# Side-chain changes in a minibinder against Desulfovibrio 3-hydroxylacyl-ACP dehydratase

The target was 3-hydroxylacyl-ACP dehydratase from Desulfovibrio.

Target sequence: MIQPVPVTDLLPHRPPMLLLDALESFSAQAARAVLEVRADNPFLRPNGLLERAAFAEMLAQCFAAGTGACLRAAGQRAPGWGYLAALRDVIVHDDARLGQRLAVTVCLTARLGNIAVVTGEVWCGEKLLASGQIKVFLPEEE

Starting binder sequence: MRMIRLRFRGFEAKPFVSDDPRDEYYFIHMVDERGNVVIIYISRDGEVFVNVLRAENEEERERVVEVAREFAREWLRRR

In silico complex, binder last:
């Protein structure tokens, strides 16, 4: 059984803004991560449902964690930050709520200088909760 | 897409802009000279979320949150 990689070693984010619990798999173009929707999630609305931007942030963090894991596997240090810069066609098919366990998958579809175009999905079990495209600004590695 | 830089109450605020109308711009990064870092998310309905990534202590965190909320209100008024 392959153990998930703890994301605190891959991202500069810390709770409550660190949304992901673990990175389960990664490659140069794709990643999968998991998380539980916790009470201190900054995107959690008073009614217990997540704001649409939470899904976009999950995609961004999943991509950044996967990139960091690839760099560490190659003996390099991950960049300090990636910035979620834009959302495109991020659609919530069903809401996520407090206490649910979610899976996040992302795929790099284009790299335009310091901008990565990433598509992804967020699942709860076999139910698709959200899908969409984001743009992530990647500061220079040096 | 490009990041622009604005000064506000000792912070450099860095919103993004783009010519592509399909891009939605809801994230603003703010950094001050003390190394405090905060991210503002503004929902499509205009609700503001402030997430402090770095602050020296709880008093600074409270100040940074207040400044970030003031910036968000001014940003929304000008849009």
């Amino acid at each position: 059984m392959i153990q998930p990689v703890p994301v605190t070693d891959l991202l500069p984010h810390r709770p409550p803004m660190l949304l992901l619990d673990a990175l389960e798999s990664f490659s140069a173009q794709a990643a999968r991560a998991v998380l539980e929707v916790r009470a201190d999630n900054p995107f959690l609305r008073p009614n217990g449902l997540l704001e649409r931007a939470a899904f976009a942030e999950m995609l961004a963090q999943c991509f950044a964690a996967g990139t960091g894991a690839c760099l560490r596997a190659a003996g390099q240090r991950a960049p300090g930050w990636g910035y979620l810069a834009a959302l495109r066609d991020v659609i919530v098919h069903d809401d996520a709520r407090l206490g649910q366990r979610l899976a996040v998958t992302v795929c790099l579809t284009a790299r335009l200088g310091n901008i990565a175009v990433v598509t992804g999905e967020v699942w709860c079990g076999e139910k698709l909760l959200a899908s969409g495209q984001i743009k992530v600004f990647l500061p220079e590695e040096e | 897409m490009r990041m622009i830089r604005l000064r506000f109450r000792g912070f450099e605020a860095k919103p993004f802009v783009s010519d592509d109308p399909r891009d939605e711009y809801y994230f603003i990064h703010m950094v001050d000279e003390r190394g405090n870092v905060v991210i503002i998310y503004i929902s499509r309905d205009g609700e503001v979320f402030v997430n402090v990534l770095r602050a020296e202590n709880e008093e600074e965190r409270e100040r940074v949150v207040e400044v970030a909320r003031e910036f968000a209100r001014e940003w929304l008024r000008r849009r």

All structures, and all verdicts on whether a change strengthened, weakened or maintained binding, were computed rather than measured.

## 1. Candidate D23Y, Y41F

In the D23Y/Y41F variant, predicted recognition of the target was poorer than in the starting design, which remained the reference. The binder's loop residue D23 had lain against target A86 and formed salt bridges with target R88 and K135, while Y41, on strand 4, had touched target A53. The candidate could not be placed reliably on the target. Removing a carboxylate from between two basic residues was a plausible cause, although the loss of the Y41 hydroxyl may also have mattered.

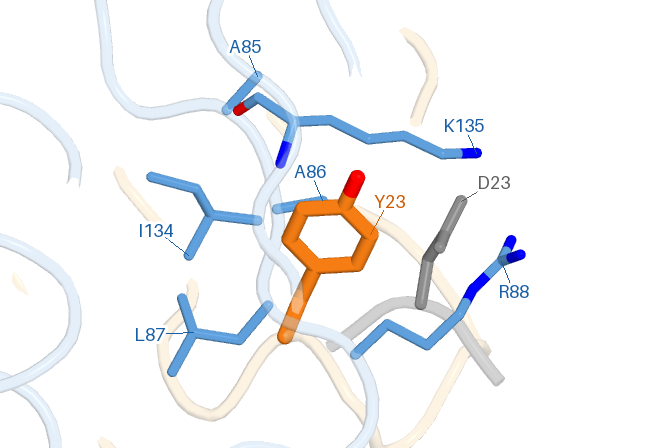
D23Y is overlaid on the reference pose near target A86, R88 and K135, with the old side chain gray, the new one orange and target residues blue. Dashes in these pictures mark polar contacts in a single prediction; the text goes by what most predictions agree on, which may be fewer bonds.

## 2. Candidate F16W, R22K, D23E, E24K

F16W, R22K, D23E and E24K together made the binder inferior to the reference in modelled binding. On strand 2, F16 had rested against target Y83, A85 and F137. Binder R22 and D23 had both met target R88, and E24, on strand 3, had paired with target R52. No dependable binding mode emerged. The charge reversal at position 24 probably turned attraction into repulsion, but it was not tested alone.

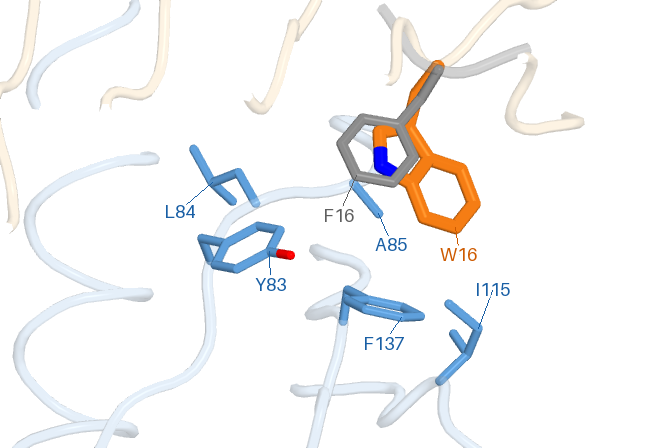
F16W is shown with target Y83, A85 and F137.

## 3. Candidate E12D, E24D, F27V, N51V

With E12D, E24D, F27V and N51V included, the binder was predicted to outbind the reference, and all four changes were carried forward. On strand 3, V27 kept the contact with target L84, gave up that with L87 and gained a backbone hydrogen bond to target A85. Binder Y25 gained another to target L87, suggesting that a smaller, strand-favoring residue at position 27 let the two backbones pair more fully.

D24 preserved the links to target R52 and L87 and added a hydrogen bond to the backbone of target D89, despite their like charges. On strand 5, position 51 shifted from target M17 to P42 and F43, a nonpolar surface suited to valine. Binder D20 acquired a salt bridge with target K135, whereas position 12 made no lasting contact before or after.

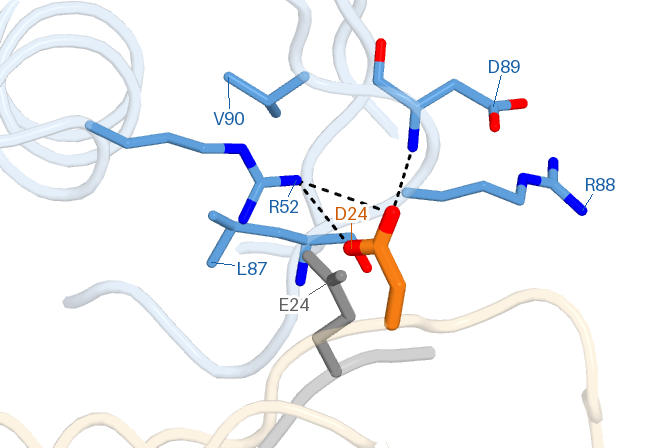
E24D is shown with target R52, L87 and D89.

## 4. Candidate D23W, H29Y, Y41R, L53D

The computed effect of D23W, H29Y, Y41R and L53D on binding was strongly negative, and the reference stood. Binder D23 had paired with target K135, H29 had touched target Y83, Y41 had engaged target F43, A53 and E57, and L53 had covered target M17. The candidate's position on the target was uncertain. Deleting a salt bridge while bringing charges to largely nonpolar contacts was a likely explanation.

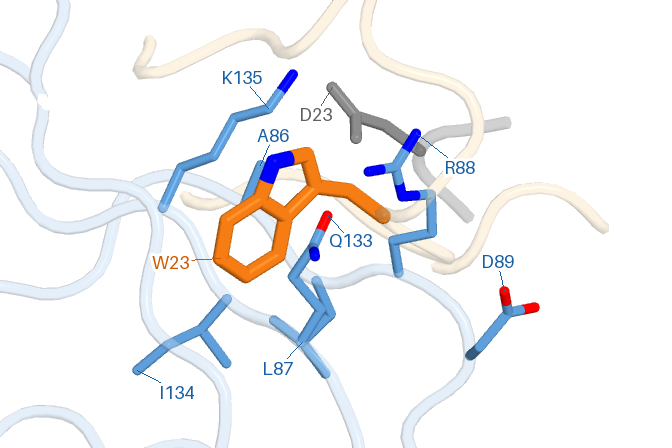
D23W is overlaid on the reference pose near target A86, R88 and K135.

## 5. Candidate V31S, F49I

Under V31S and F49I, predicted affinity moved upward, and this candidate became the reference. On strand 5, I49 stayed against target E51 but lacked the phenylalanine's contact with target F43. Position 31, on strand 3, had no stable partner in either form. Elsewhere, binder L53 reached target F43, K14 reached target Y83, and H29 formed a hydrogen bond to the backbone of target L84. The gain may therefore have come from a resettling of the interface.

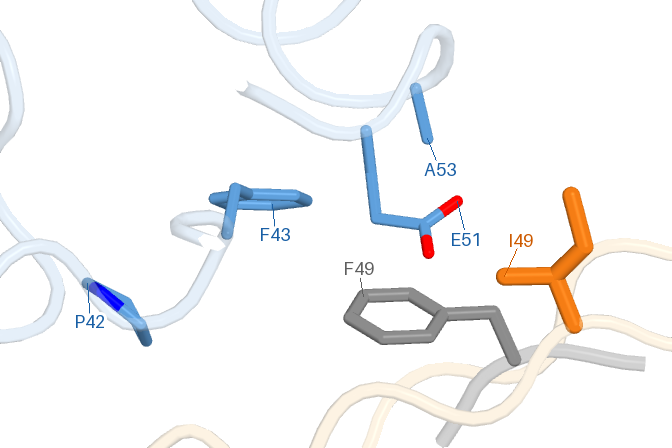
F49I is shown with target F43 and E51.

## 6. Candidate M3L, F16M

In the M3L/F16M variant, modelled recognition was far poorer than in the reference. Position 3, on strand 1, exchanged target F137 for Y83, while M16 kept target A85 and F137 but lost Y83. The contacts of binder K14 with target Y83 and of binder L53 with target F43 also disappeared. The target's two aromatic residues may have been better served by a ring at position 16 and a long, flexible side chain at position 3.

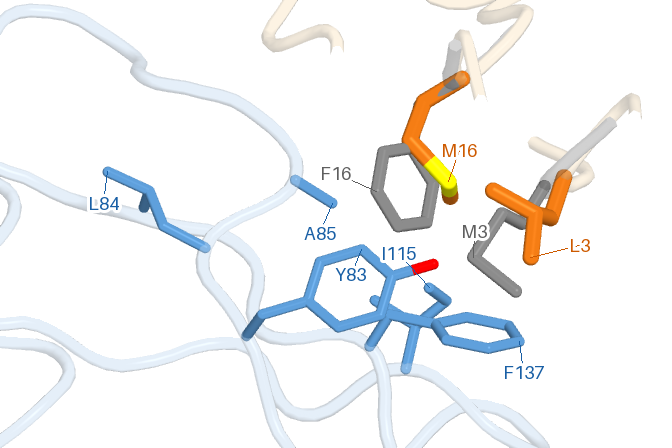
F16M and M3L are shown with target Y83, A85 and F137.

## 7. Candidate I39P, V51A

I39P and V51A left the binder about on par with the reference in predicted binding, and neither was kept. A51 still touched target F43 but no longer reached P42. Position 39, on strand 4, had no persistent target contact with either residue. Proline usually disturbs a strand, yet this pair of changes carried no evident net cost.

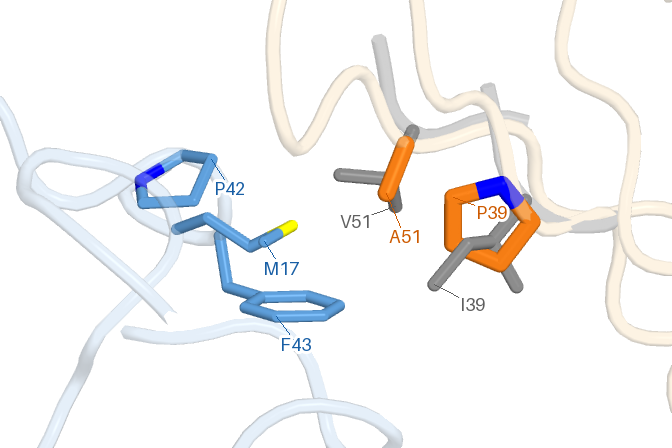
V51A and I39P are shown with target M17, P42 and F43.

## 8. Candidate K14L, P15T

With K14L and P15T in strand 2, the binder was expected to outbind the reference, and both changes were adopted. L14 lay against target Y83, as the lysine had, and neither residue at position 15 steadily touched the target. The contacts thus did not explain the gain. Leucine may have offered the ring a better nonpolar surface, or replacing proline may have steadied the strand.

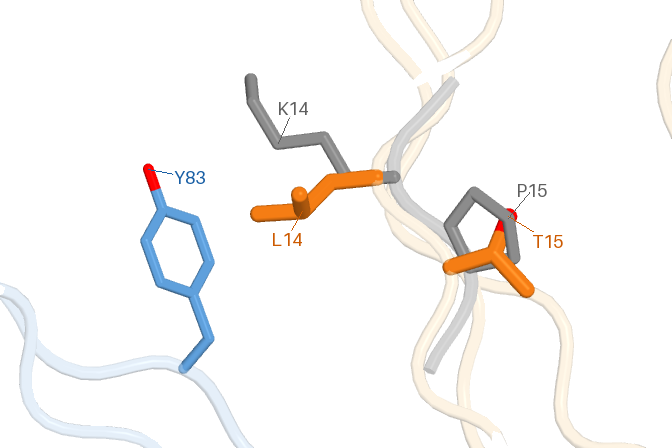
K14L and P15T are shown with target Y83.

## 9. Candidate V27F, L53V

The predicted effect of V27F and L53V on binding was sharply negative. The restored F27 spread across target L84 through L87 but lost the backbone hydrogen bond to target A85, consistent with its bulk holding the strands apart. On strand 5, the shorter V53 retained target M17 but lost P42 and F43, and binder V37 came away from target M17. Either change could have contributed.

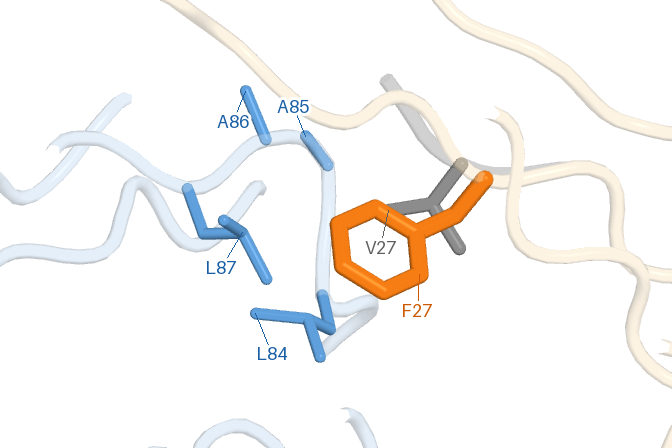
V27F is shown with target L84, A85, A86 and L87.

## 10. Candidate L14K, D24A

Under L14K and D24A, computed affinity fell far below that of the reference. K14 still met target Y83. A24 kept its backbone pairing with target L87 but lost the hydrogen bond to the backbone of target D89. Binder Y25 also lost its hydrogen bond and packing with target R52, and V51 lost target P42, although Y41 gained target L87. The aspartate may have helped position this end of strand 3, but L14K also undid part of an earlier favorable pair.

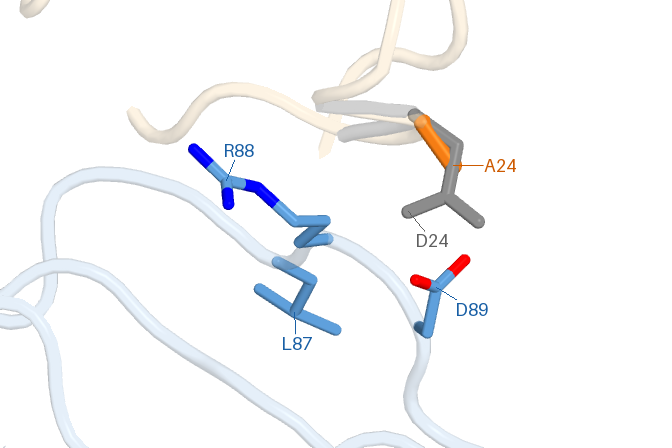
D24A is shown with target L87, R88 and D89.

## 11. Candidate R22L, V27I

In the R22L/V27I variant, recognition was predicted to be weaker than in the reference. In the loop, L22 stayed against target R88 and removed a like-charge pairing. I27, like phenylalanine before it, touched target A86 and L87 but lacked the backbone bond to A85. Binder Y25 lost its backbone bond to target L87, D23 its packing against target K135, and V37 its contact with target M17. Even one extra carbon at position 27 may have hindered strand pairing.

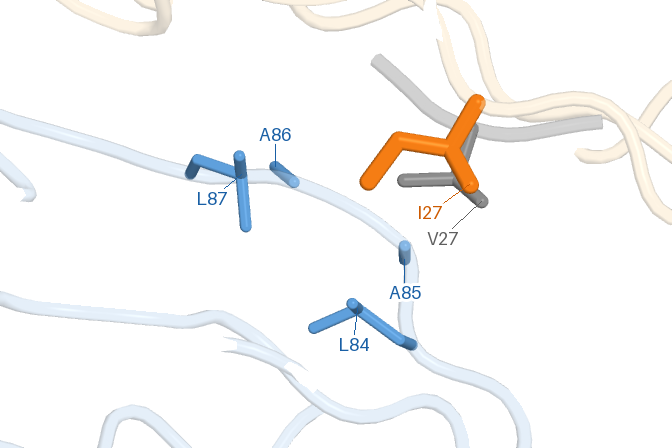
V27I is shown with target L84 through L87.

## 12. Candidate L14F, Y26F

L14F and Y26F made the binder roughly equivalent to the reference in modelled binding, and they were not retained. F14 took over the contact with target Y83, while position 26, on strand 3, only grazed the target with either ring. Binder V37 lost target M17. Position 14 appeared to accept an aromatic as well as an aliphatic side chain.

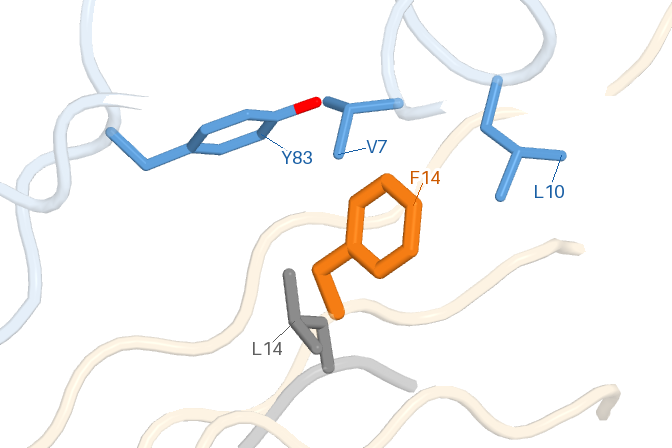
L14F is shown with target V7, L10 and Y83.

## 13. Candidate M3Y, R22W, D23E, H29L

With M3Y, R22W, D23E and H29L included, the binder was predicted to underperform the reference by a wide margin. In the reference, these binder positions had contacted target F137, R88, K135 and Y83, respectively. No trustworthy complex was obtained, so the new contacts were unknown. Leucine could not have replaced the hydrogen bond from H29 to the backbone of target L84, and the two added aromatic side chains may have caused crowding.

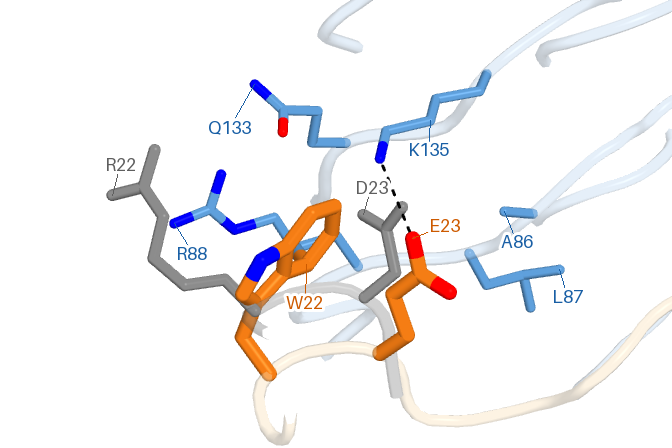
D23E and R22W are shown with target A86, R88 and K135.

## 14. Candidate M1I, V51M

The modelled effect of M1I and V51M on binding was negative. At the binder's N terminus, I1 kept target I115 and K135 but lost A85. M51 kept target F43 but exchanged P42 for E51, and binder Y41 lost target F43 while gaining L87. Methionine may have been too long for the site that valine filled, though the shorter reach of I1 could also have been responsible.

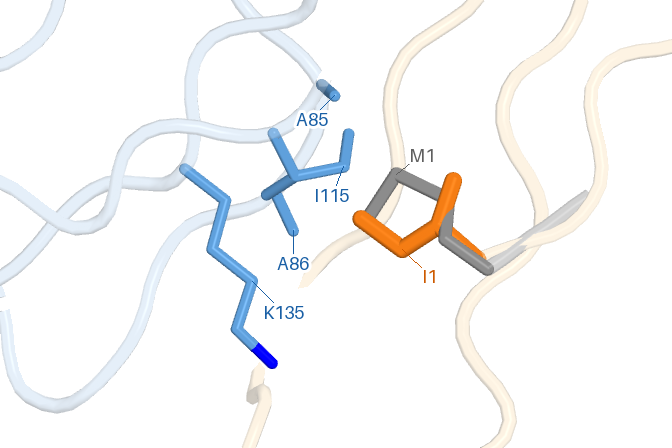
M1I is shown with target A85, I115 and K135.

## 15. Candidate R22N, Y25I, V51H, E56L

Under R22N, Y25I, V51H and E56L, predicted affinity dropped steeply. I25 maintained its backbone bond and packing with target L87 but lost both of the tyrosine's interactions with target R52. An arginine can lie along a phenol ring and bond to its hydroxyl, features that isoleucine lacks. H51, like methionine, traded target P42 for E51. Binder Y41 and V37 lost target F43 and M17, respectively. N22 still touched target R88, and loop position 56 had no steady contact, so positions 25 and 51 were the likelier causes.

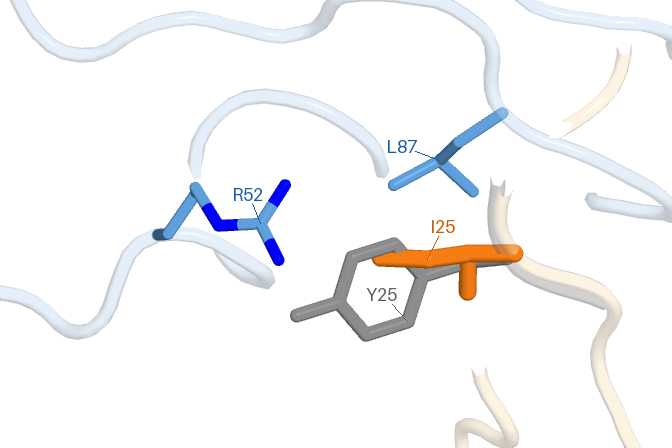
Y25I is shown with target R52 and L87.

## 16. Candidate L14I, D24Y

In the L14I/D24Y variant, computed recognition was much poorer than in the reference. I14 preserved the contact with target Y83. Y24 remained paired with target L87 but lost the bond to the D89 backbone. Binder Y25 again separated from target R52, and V27 lost its backbone bond to target A85. Similar losses with small alanine and large tyrosine suggested that the aspartate's hydrogen bonding mattered more than size alone.

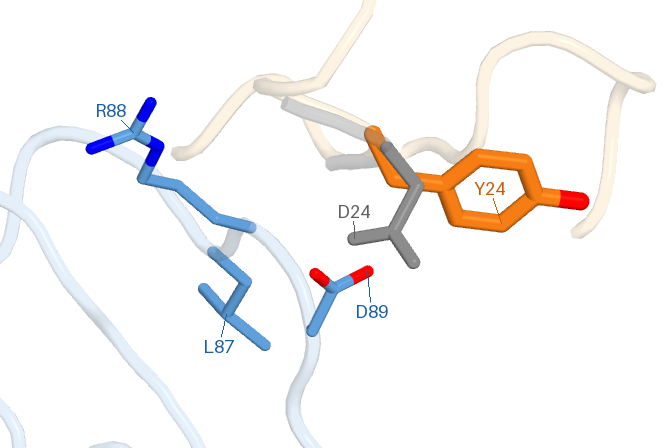
D24Y is shown with target L87, R88 and D89.

## 17. Candidate Y26M, E62R

Y26M and E62R made the binder superior to the reference in predicted binding, and both were kept. Y26 had brushed target A85 and A86, and M26 brushed only A85. Position 62, on helix 1, made no sustained target contact with either charge, and binder Y41 lost target F43. These contacts did not account for the improvement, which may have arisen within the binder's own fold.

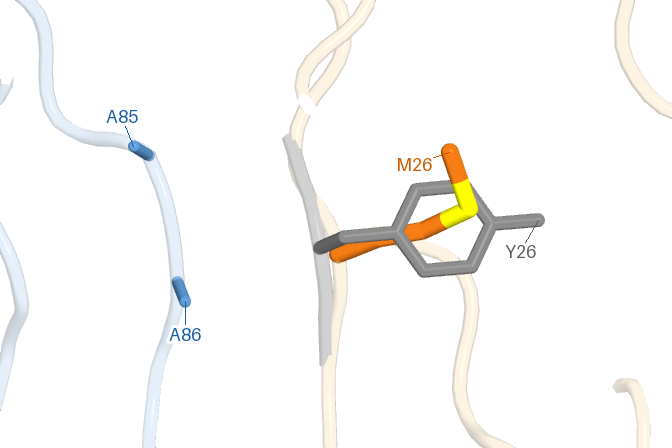
Y26M is shown with target A85 and A86.

## Final design and target preferences

Candidate 17 was the best design overall, with a confidently modelled interface and predicted binding far better than at the start. It carried E12D, K14L, P15T, E24D, Y26M, F27V, V31S, F49I, N51V and E62R.

Final binder sequence: MRMIRLRFRGFDALTFVSDDPRDDYMVIHMSDERGNVVIIYISRDGEVIVVVLRAENEEERRRVVEVAREFAREWLRRR

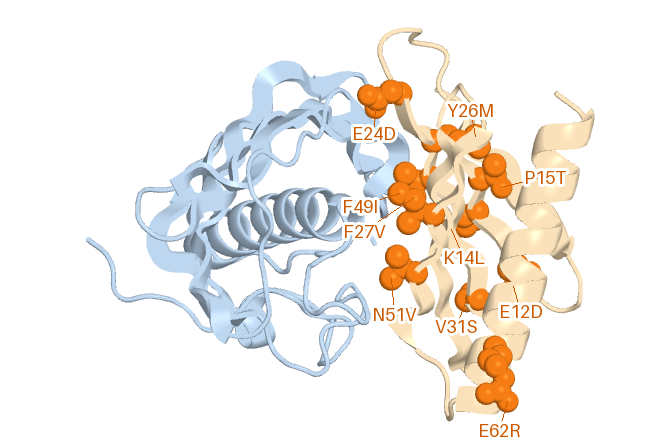
The final complex is shown with the target pale blue, the binder pale orange and side chains that differ from the start as orange spheres.

Because every candidate combined changes, preferences at single positions remained inferences. Above all, the predictions favored backbone pairing between binder strand 3 and target A85 and L87. This went with a compact valine at position 27, supported by aspartate at 24 for the target D89 backbone, tyrosine at 25 for target R52, and histidine at 29 for the target L84 backbone.

Around that strand, they favored nonpolar side chains. Binder M1, M3, F16 and a leucine or phenylalanine at 14 covered target Y83, A85, I115 and F137, while valine or alanine at 51 and leucine at 53 covered target M17, P42 and F43. The binder's acidic D20 and D23 complemented target K135.

The predictions disfavored candidates that enlarged position 27 or 51 beyond valine, shortened or charged position 53, or replaced binder F16, D23, D24 or Y25. Wider side-chain contact at position 27 did not appear to compensate for lost backbone pairing.